# Designing a minibinder against HypA

The target, hydrogenase maturation factor HypA from Cohaesibacter: MHELSLCQSLIQLTERIANSYNASKVIGVTVEMGTAVAIEEDTFRFCFDAVANDTIADGSKLTIEWIRLKLQCQLCGNSYHPTSPVIPEPCPQCGSFDTKCLSGREFTVKHIEVEEKAKEIELH

The starting design, an 80-residue minibinder: MARRRRRRIEISPEDQGLLQIGFDFIQFLAYIEDFEDEEEPLRAWEEFKEFARRRLPDAEELLRSLEEEFQDFLREFRAR

Predicted complex (target, then binder):
């Protein structure tokens, strides 16, 4: 299942980074996800919670920031947001189907939020 | 009582590149899952590694780890 494997990779990266900051807990993970990525959101959220269980990210909040599909026509240079990620559309300016994807296929971790262990002496 | 601080950690471009290769690998496995000839996955794996190396020259440690996962995939593939 694509969603499960993506969550495993996401949690592994999150743990590595949290551990390098000596964090006690991961409280949030924010990802950027393109609208053209073939991911079922509800399934991904379920997988995230399941994979995070018993890790430093247990109970953390998953925030998904959607990125619109954006294409650039290679014939005329026009950039536009198609109305469908599935149904091909010609360039609205010149009618060409020769396009390049500028955004909307990303799956990246934007940032994570952690709780650090407080050092008693340093807080005086 | 000890105070707990919350901190936002930005993911470095290098870590972003490594993560993207990992996601590409997952999509790669889904792509080859329906192949019937076990030599086709092997050829596709060599092509995947070449693409990953072009994208991120420092990807060798990640690719070594992914090789182990690919071998696990092949064992299950052959068992069907």
């Amino acid at each position: 299942m694509h969603e499960l494997s993506l969550c495993q990779s996401l949690i592994q990266l999150t743990e590595r980074i949290a551990n390098s900051y000596n964090a006690s807990k991961v409280i949030g993970v924010t990802v950027e996800m393109g609208t053209a990525v073939a991911i079922e959101e509800d399934t991904f959220r379920f997988c995230f919670d399941a994979v995070a269980n018993d890790t430093i990210a247990d109970g953390s909040k998953l925030t998904i920031e959607w990125i619109r599909l954006k294409l650039q026509c290679q014939l005329c240079g026009n950039s536009y947001h198609p109305t469908s990620p599935v149904i091909p559309e010609p360039c609205p300016q010149c009618g060409s189907f020769d396009t390049k994807c500028l955004s909307g296929r990303e799956f990246t971790v934007k940032h994570i939020e952690v709780e650090e262990k407080a050092k008693e002496i340093e807080l005086h | 009582m000890a105070r707990r601080r919350r901190r936002r950690i930005e993911i470095s471009p290098e870590d972003q590149g490594l993560l993207q290769i990992g996601f590409d690998f997952i999509q790669f496995l889904a792509y080859i899952e329906d192949f019937e000839d076990e030599e086709e996955p092997l050829r596709a794996w060599e092509e995947f590694k070449e693409f990953a190396r072009r994208r991120l020259p420092d990807a060798e440690e990640l690719l070594r780890s992914l090789e182990e996962e690919f071998q696990d995939f092949l064992r299950e593939f052959r068992a069907r």

The site combined the target's N-terminal helix with a strand near its C-terminus. In the starting model, the binder's arginine-rich strand paired with that strand through backbone hydrogen bonds to target I112, V114 and E116, while the binder's first helix lay against target S5, L6, S9, L13 and F107. None of these binders was made or assayed, so every structure and binding effect here is a computed prediction.

## The binder's strand and N-terminal tail

The first variant carried R8E, reversing the charge of a strand residue that rested against target H111. Its predicted affinity held steady. Glutamate kept that contact, although binder I9 lost its packing against target I112. Charge seemed to matter little here.

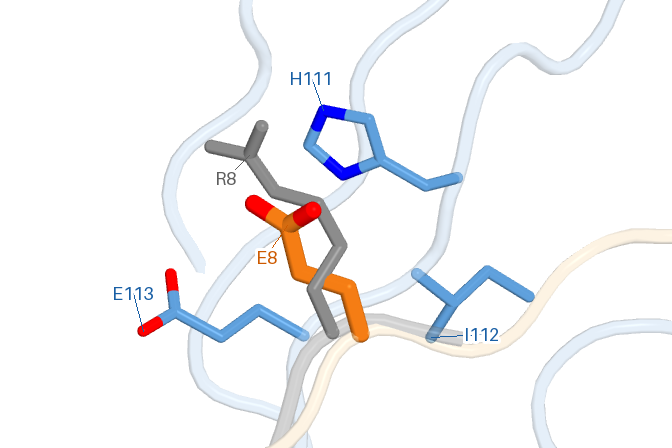
R8E beside target H111, I112 and E113, with the old side chain gray, the new one orange and target residues blue. Each close-up shows one of several predicted models, with close polar atoms joined by dashes; only those that persist from model to model count as bonds in the text.

R5K changed a strand residue whose backbone hydrogen-bonded to target E116. Set against the best design so far, its modelled binding was indistinguishable. Lysine kept the bond, as expected of an interaction made by the main chain.

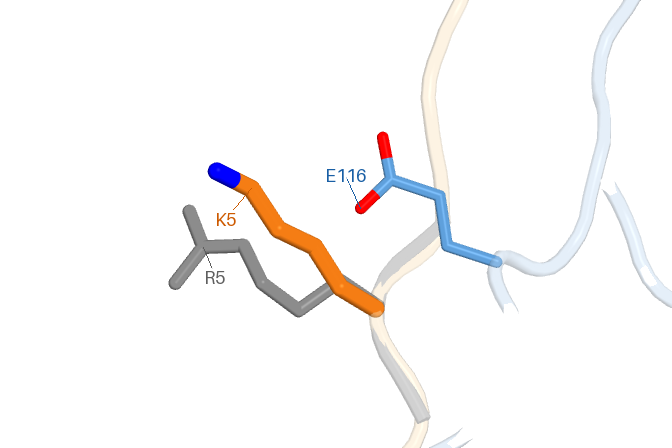
R5K beside target E116.

R3L altered the tail, where arginine only grazed target A118. This probably left the binder holding the target just as tightly. Leucine packed against target I121 and made a backbone hydrogen bond with target K119, and binder M1 paired with I121 too. Such contacts between chain ends may be too mobile to add much.

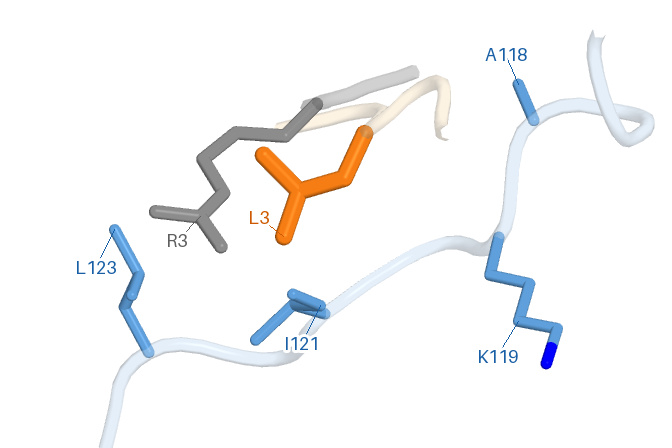
R3L with target A118, K119, I121 and L123.

R4L replaced a tail arginine that formed a salt bridge with target E115. The computed hold was neither tighter nor looser. Leucine leaned on E115 instead, while binder F23 and Q27 gained contacts with target E106 and V37, respectively. The salt bridge appeared dispensable, and the starting design remained the best so far.

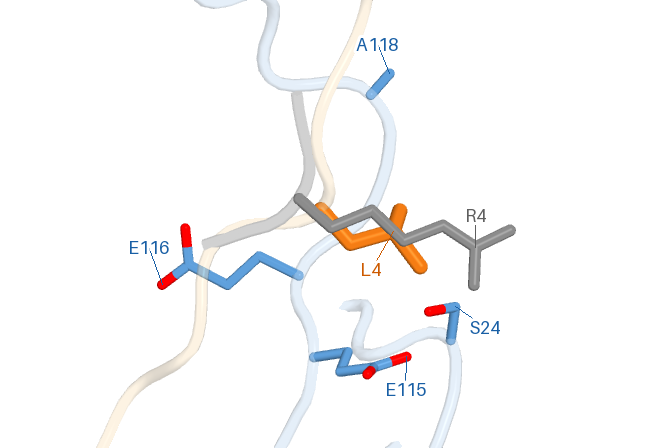
R4L with target S24, E115, E116 and A118.

## The first helix and the tail

F23V shrank a first-helix residue that lay against target L6 and F107. The modelled interface was plausibly as stable as before. Valine reached only F107, suggesting that the aromatic ring was not essential.

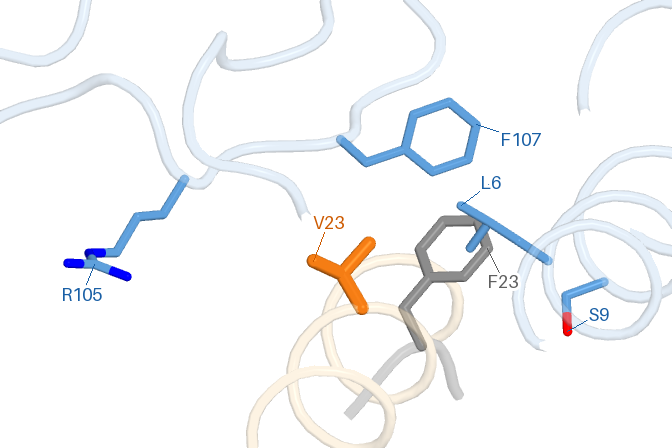
F23V with target L6, S9, R105 and F107.

Q20I put a branched hydrophobic residue in the same helix, where glutamine had brushed target F107 and T108. Predicted affinity declined. The variant could not be placed on the target with confidence, and glutamine's faint contacts do not explain why.

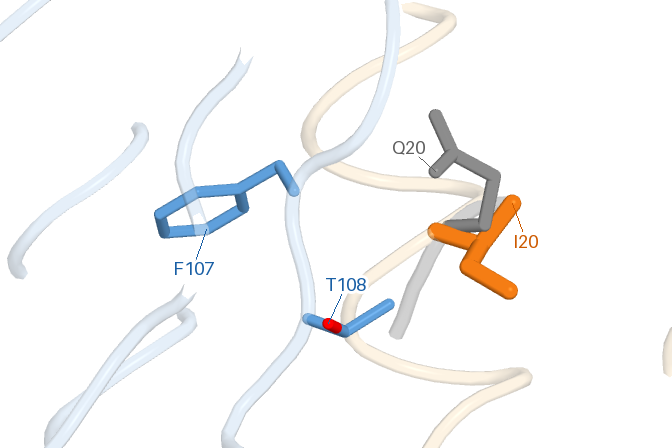
Q20I near target F107 and T108.

R3W returned to the tail arginine that skimmed target A118. Compared with the best design so far, its computed binding was no different. Tryptophan made only glancing contact with target K117, A118 and K119, so this position seemed to offer no pocket for a large ring.

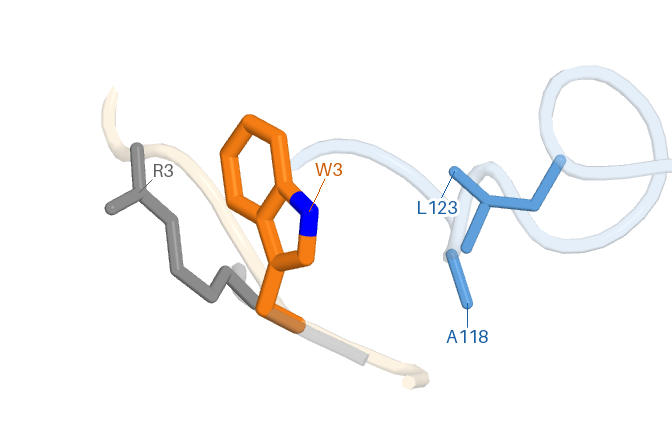
R3W with target A118 and L123.

A30R lengthened a first-helix residue that had no consistent contact with the target. The mutation was predicted to tighten binding, and it was carried forward. Arginine just reached target H2 and V37, while binder F23 lost contact with target L6. These light touches hardly explain the gain, but later models showed R30 hydrogen-bonding to the V37 backbone, so its reach and polar tip may have helped.

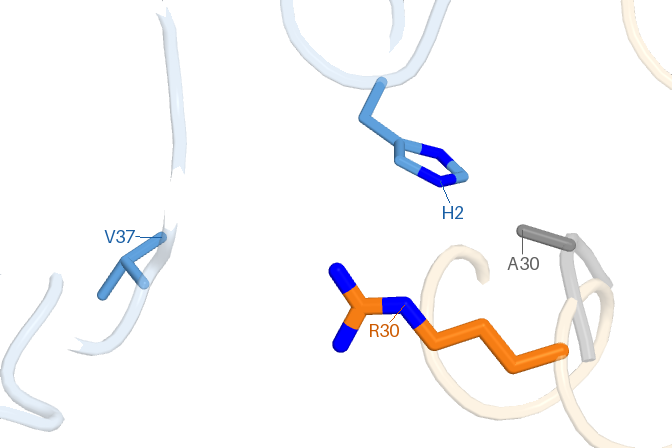
A30R with target H2 and V37.

## The third helix and the loop before it

In models of the A30R design, binder E69 in the third helix packed against target L4 and S5 and hydrogen-bonded to both the side chain and backbone of S5. E69L replaced it with leucine. The predicted hold was looser. No reliable pose emerged, perhaps because leucine's side chain cannot form those hydrogen bonds.

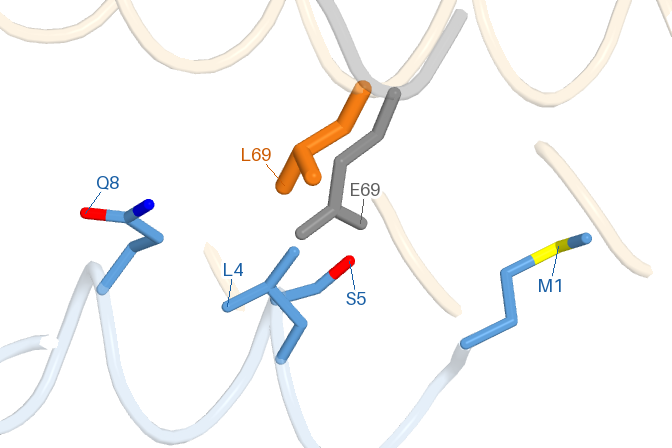
E69L laid onto the earlier design's pose, with target M1, L4, S5 and Q8.

E69H offered a polar ring in place of the same S5-binding glutamate. The modelled interface was plausibly less stable. Histidine found no lasting target contact, although binder F23 regained target L6. Together, these variants suggested that polarity alone was insufficient: a carboxylate suits the start of a helix, where backbone NH groups lack partners.

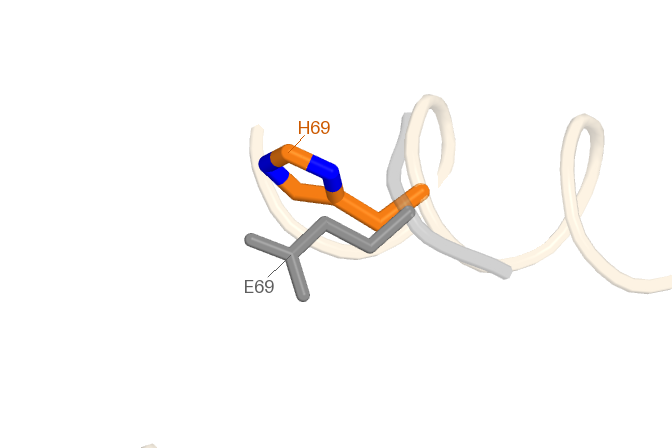
E69H, with the old binder laid onto the new pose and no target residue near enough to draw.

D58E lengthened a loop aspartate that held target R16 through a salt bridge and a backbone hydrogen bond. Predicted affinity was unchanged. Glutamate had no persistent target contact despite keeping the charge. Elsewhere, binder I11 replaced I9 against target I112, and binder F23 picked up target L6 and E106.

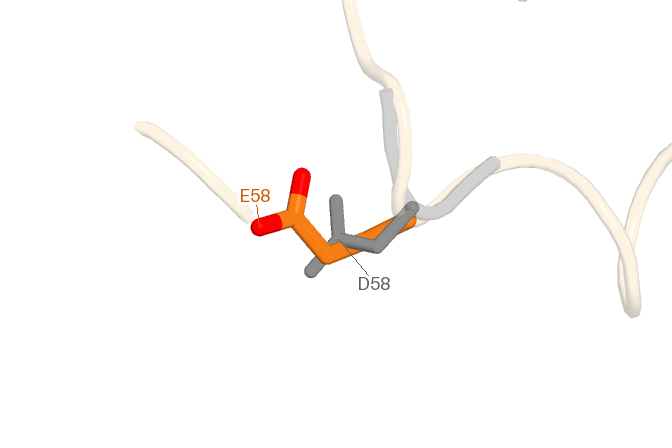
D58E, with the old binder laid onto the new pose and no target residue within drawing range.

D58G removed that R16-binding side chain altogether. Against the best design so far, modelled binding was again indistinguishable. Glycine made no steady target contact, but binder R30 formed a salt bridge with target E3, and binder F23 touched target L6. In both variants the link to R16 seemed expendable, or was offset elsewhere.

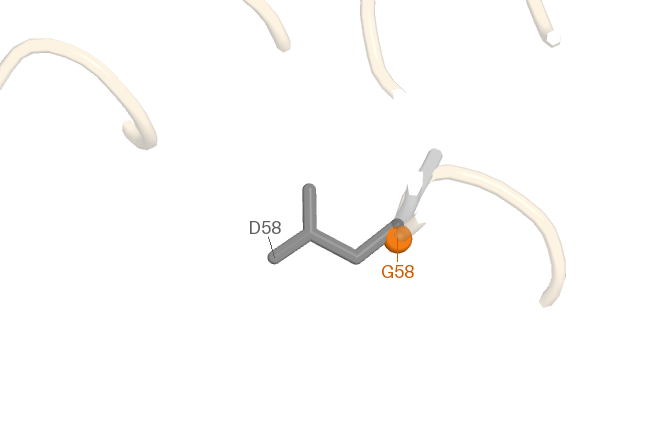
D58G, with the old binder laid onto the new pose and no target residue close enough to show.

L66F enlarged a third-helix residue that rested on target S5. The binder was predicted to grip the target far more tightly, and A30R/L66F became the best design so far. Phenylalanine still lay on S5, while binder L29 gained contact with target H2 and binder E69 hydrogen-bonded to the target M1 backbone. The larger ring may have seated both binder helices better around the target's N-terminus.

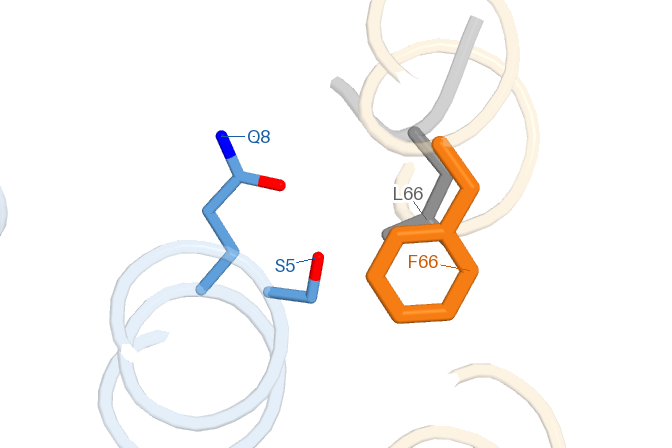
L66F with target S5 and Q8.

## The first helix, the strand and the flanking loops

I26F enlarged a first-helix residue that sat against target H2 and L6. The computed hold loosened. Phenylalanine kept those neighbors and added target E3, A38 and I39, and binder I11 and F23 also gained contacts. However, binder L19 lost target L13 and V109, and binder R30 lost its hydrogen bond to target V37. The ring may have levered the helix out of position, so new contacts came at the expense of more useful ones.

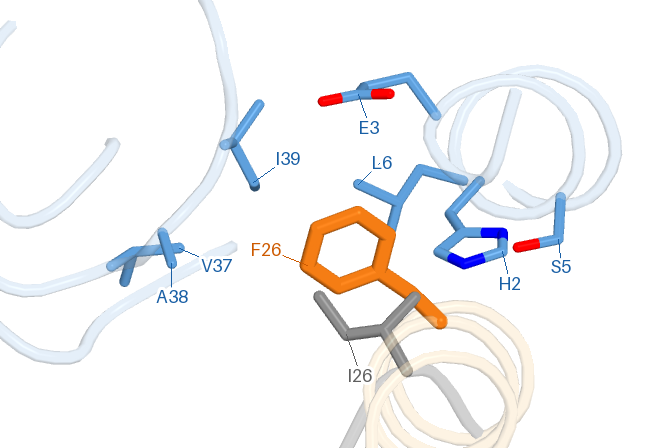
I26F with target H2, E3, S5, L6, V37, A38 and I39.

R4N shortened the tail arginine, which now simply rested against target E115. The predicted interface was about as stable as before. Asparagine only brushed target S24 and E115 through A118, while binder E69 gained contact with target L4. As with R4L, the positive charge appeared unnecessary.

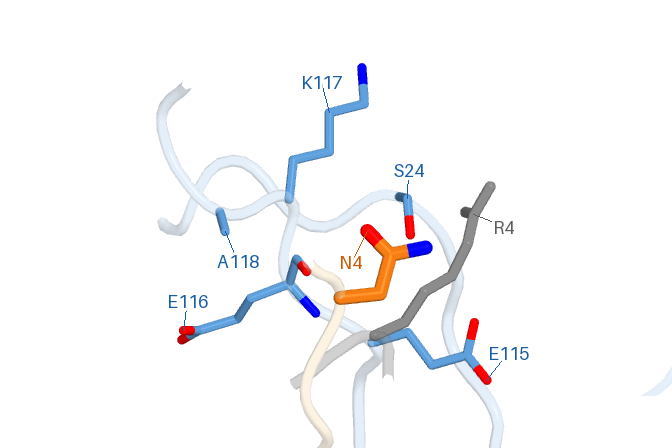
R4N with target S24, E115, E116, K117 and A118.

F23L revisited the first-helix phenylalanine, which by now packed against target V37. Predicted affinity improved, and the mutation joined A30R/L66F in the best design so far. Leucine touched both V37 and target F107, though binder R4 lost contact with target E115. Leucine may fit between these hydrophobic residues better than a rigid ring. Valine, which had brought no gain, is shorter and less suited to helices, but it was tried in a different background.

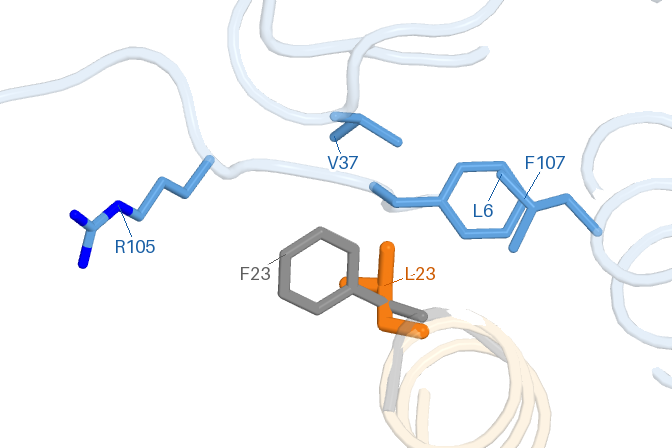
F23L with target L6, V37, R105 and F107.

I9A trimmed a strand residue that packed against target Y21, I112 and V114 and paired with the I112 backbone. Its modelled binding matched that of the best design so far. Alanine kept Y21 and the backbone bond. Binder I11 gained target H111 and I112, and binder E10 hydrogen-bonded to Y21, possibly compensating for the lost bulk. Meanwhile, binder R6 and R8 lost their salt bridges to target E115 and E113, and I11 lost its backbone pairing with target K110.

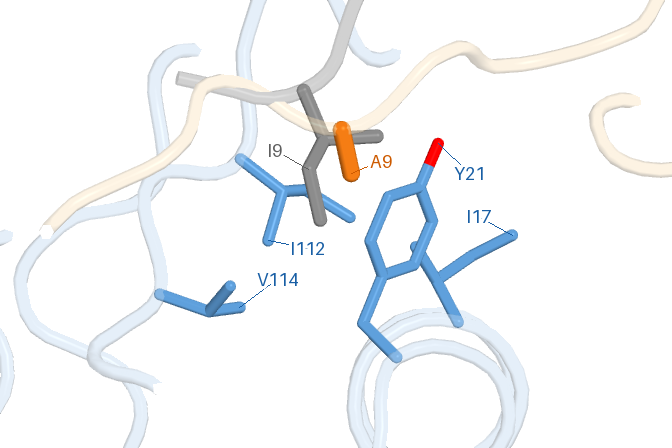
I9A with target I17, Y21, I112 and V114.

L56D put a charge on a loop residue with no regular target contact. Binding probably stayed just as tight. Aspartate formed a salt bridge with target R16, but binder D58 switched its backbone hydrogen bond from R16 to target Q12, and binder L62 and S65 lost their contacts with Q12. The new bridge appeared to be an even trade.

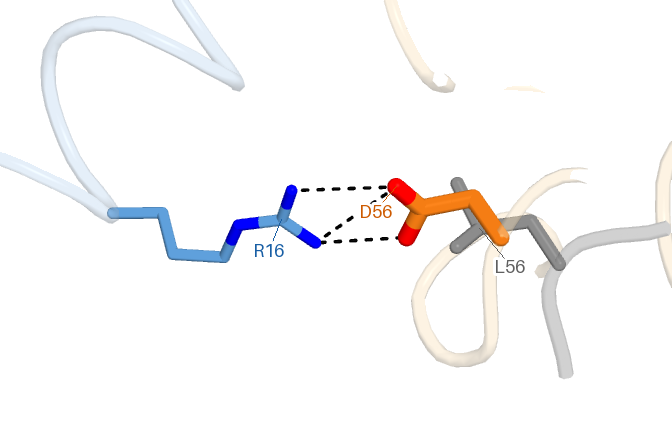
L56D beside target R16.

## What this target wants from a binder

The best design overall was F23L/A30R/L66F, with a confidently modelled interface and far better predicted binding than the start: MARRRRRRIEISPEDQGLLQIGLDFIQFLRYIEDFEDEEEPLRAWEEFKEFARRRLPDAEELLRSFEEEFQDFLREFRAR

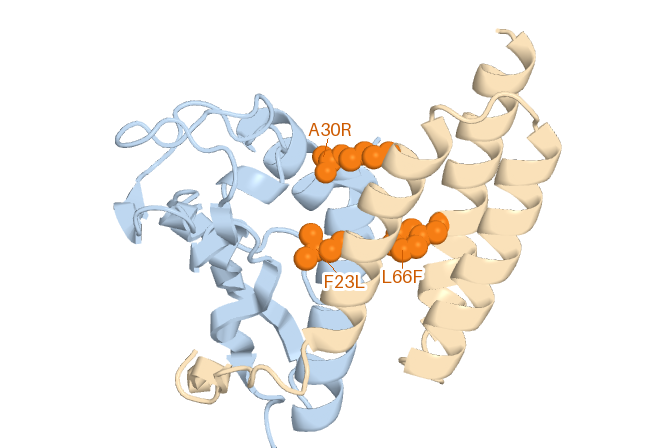
The final complex, with the target pale blue, the binder pale orange and side chains that differ from the start as orange spheres.

The predictions favored a close fit around the target's N-terminus and the neighboring V37 and F107. On the binder's third helix, that meant an aromatic ring at 66 and a glutamate at 69, both against target S5. On the first helix, it meant leucine at 23 between target V37 and F107, isoleucine at 26 against target H2 and L6, and a long, hydrogen-bonding arginine at 30 reaching target V37.

Backbone pairing along target K110 to E116 formed the other part of the interface, supported by binder I11 and L19, hydrophobic residues that were never varied. The substitutions tried at binder positions 3, 4, 5, 8, 9, 56 and 58 changed predicted binding little, so extra tail contacts or salt bridges to target R16 offered no evident advantage. The models argued against isoleucine at 20, phenylalanine at 26, and leucine or histidine in place of the carboxylate at 69.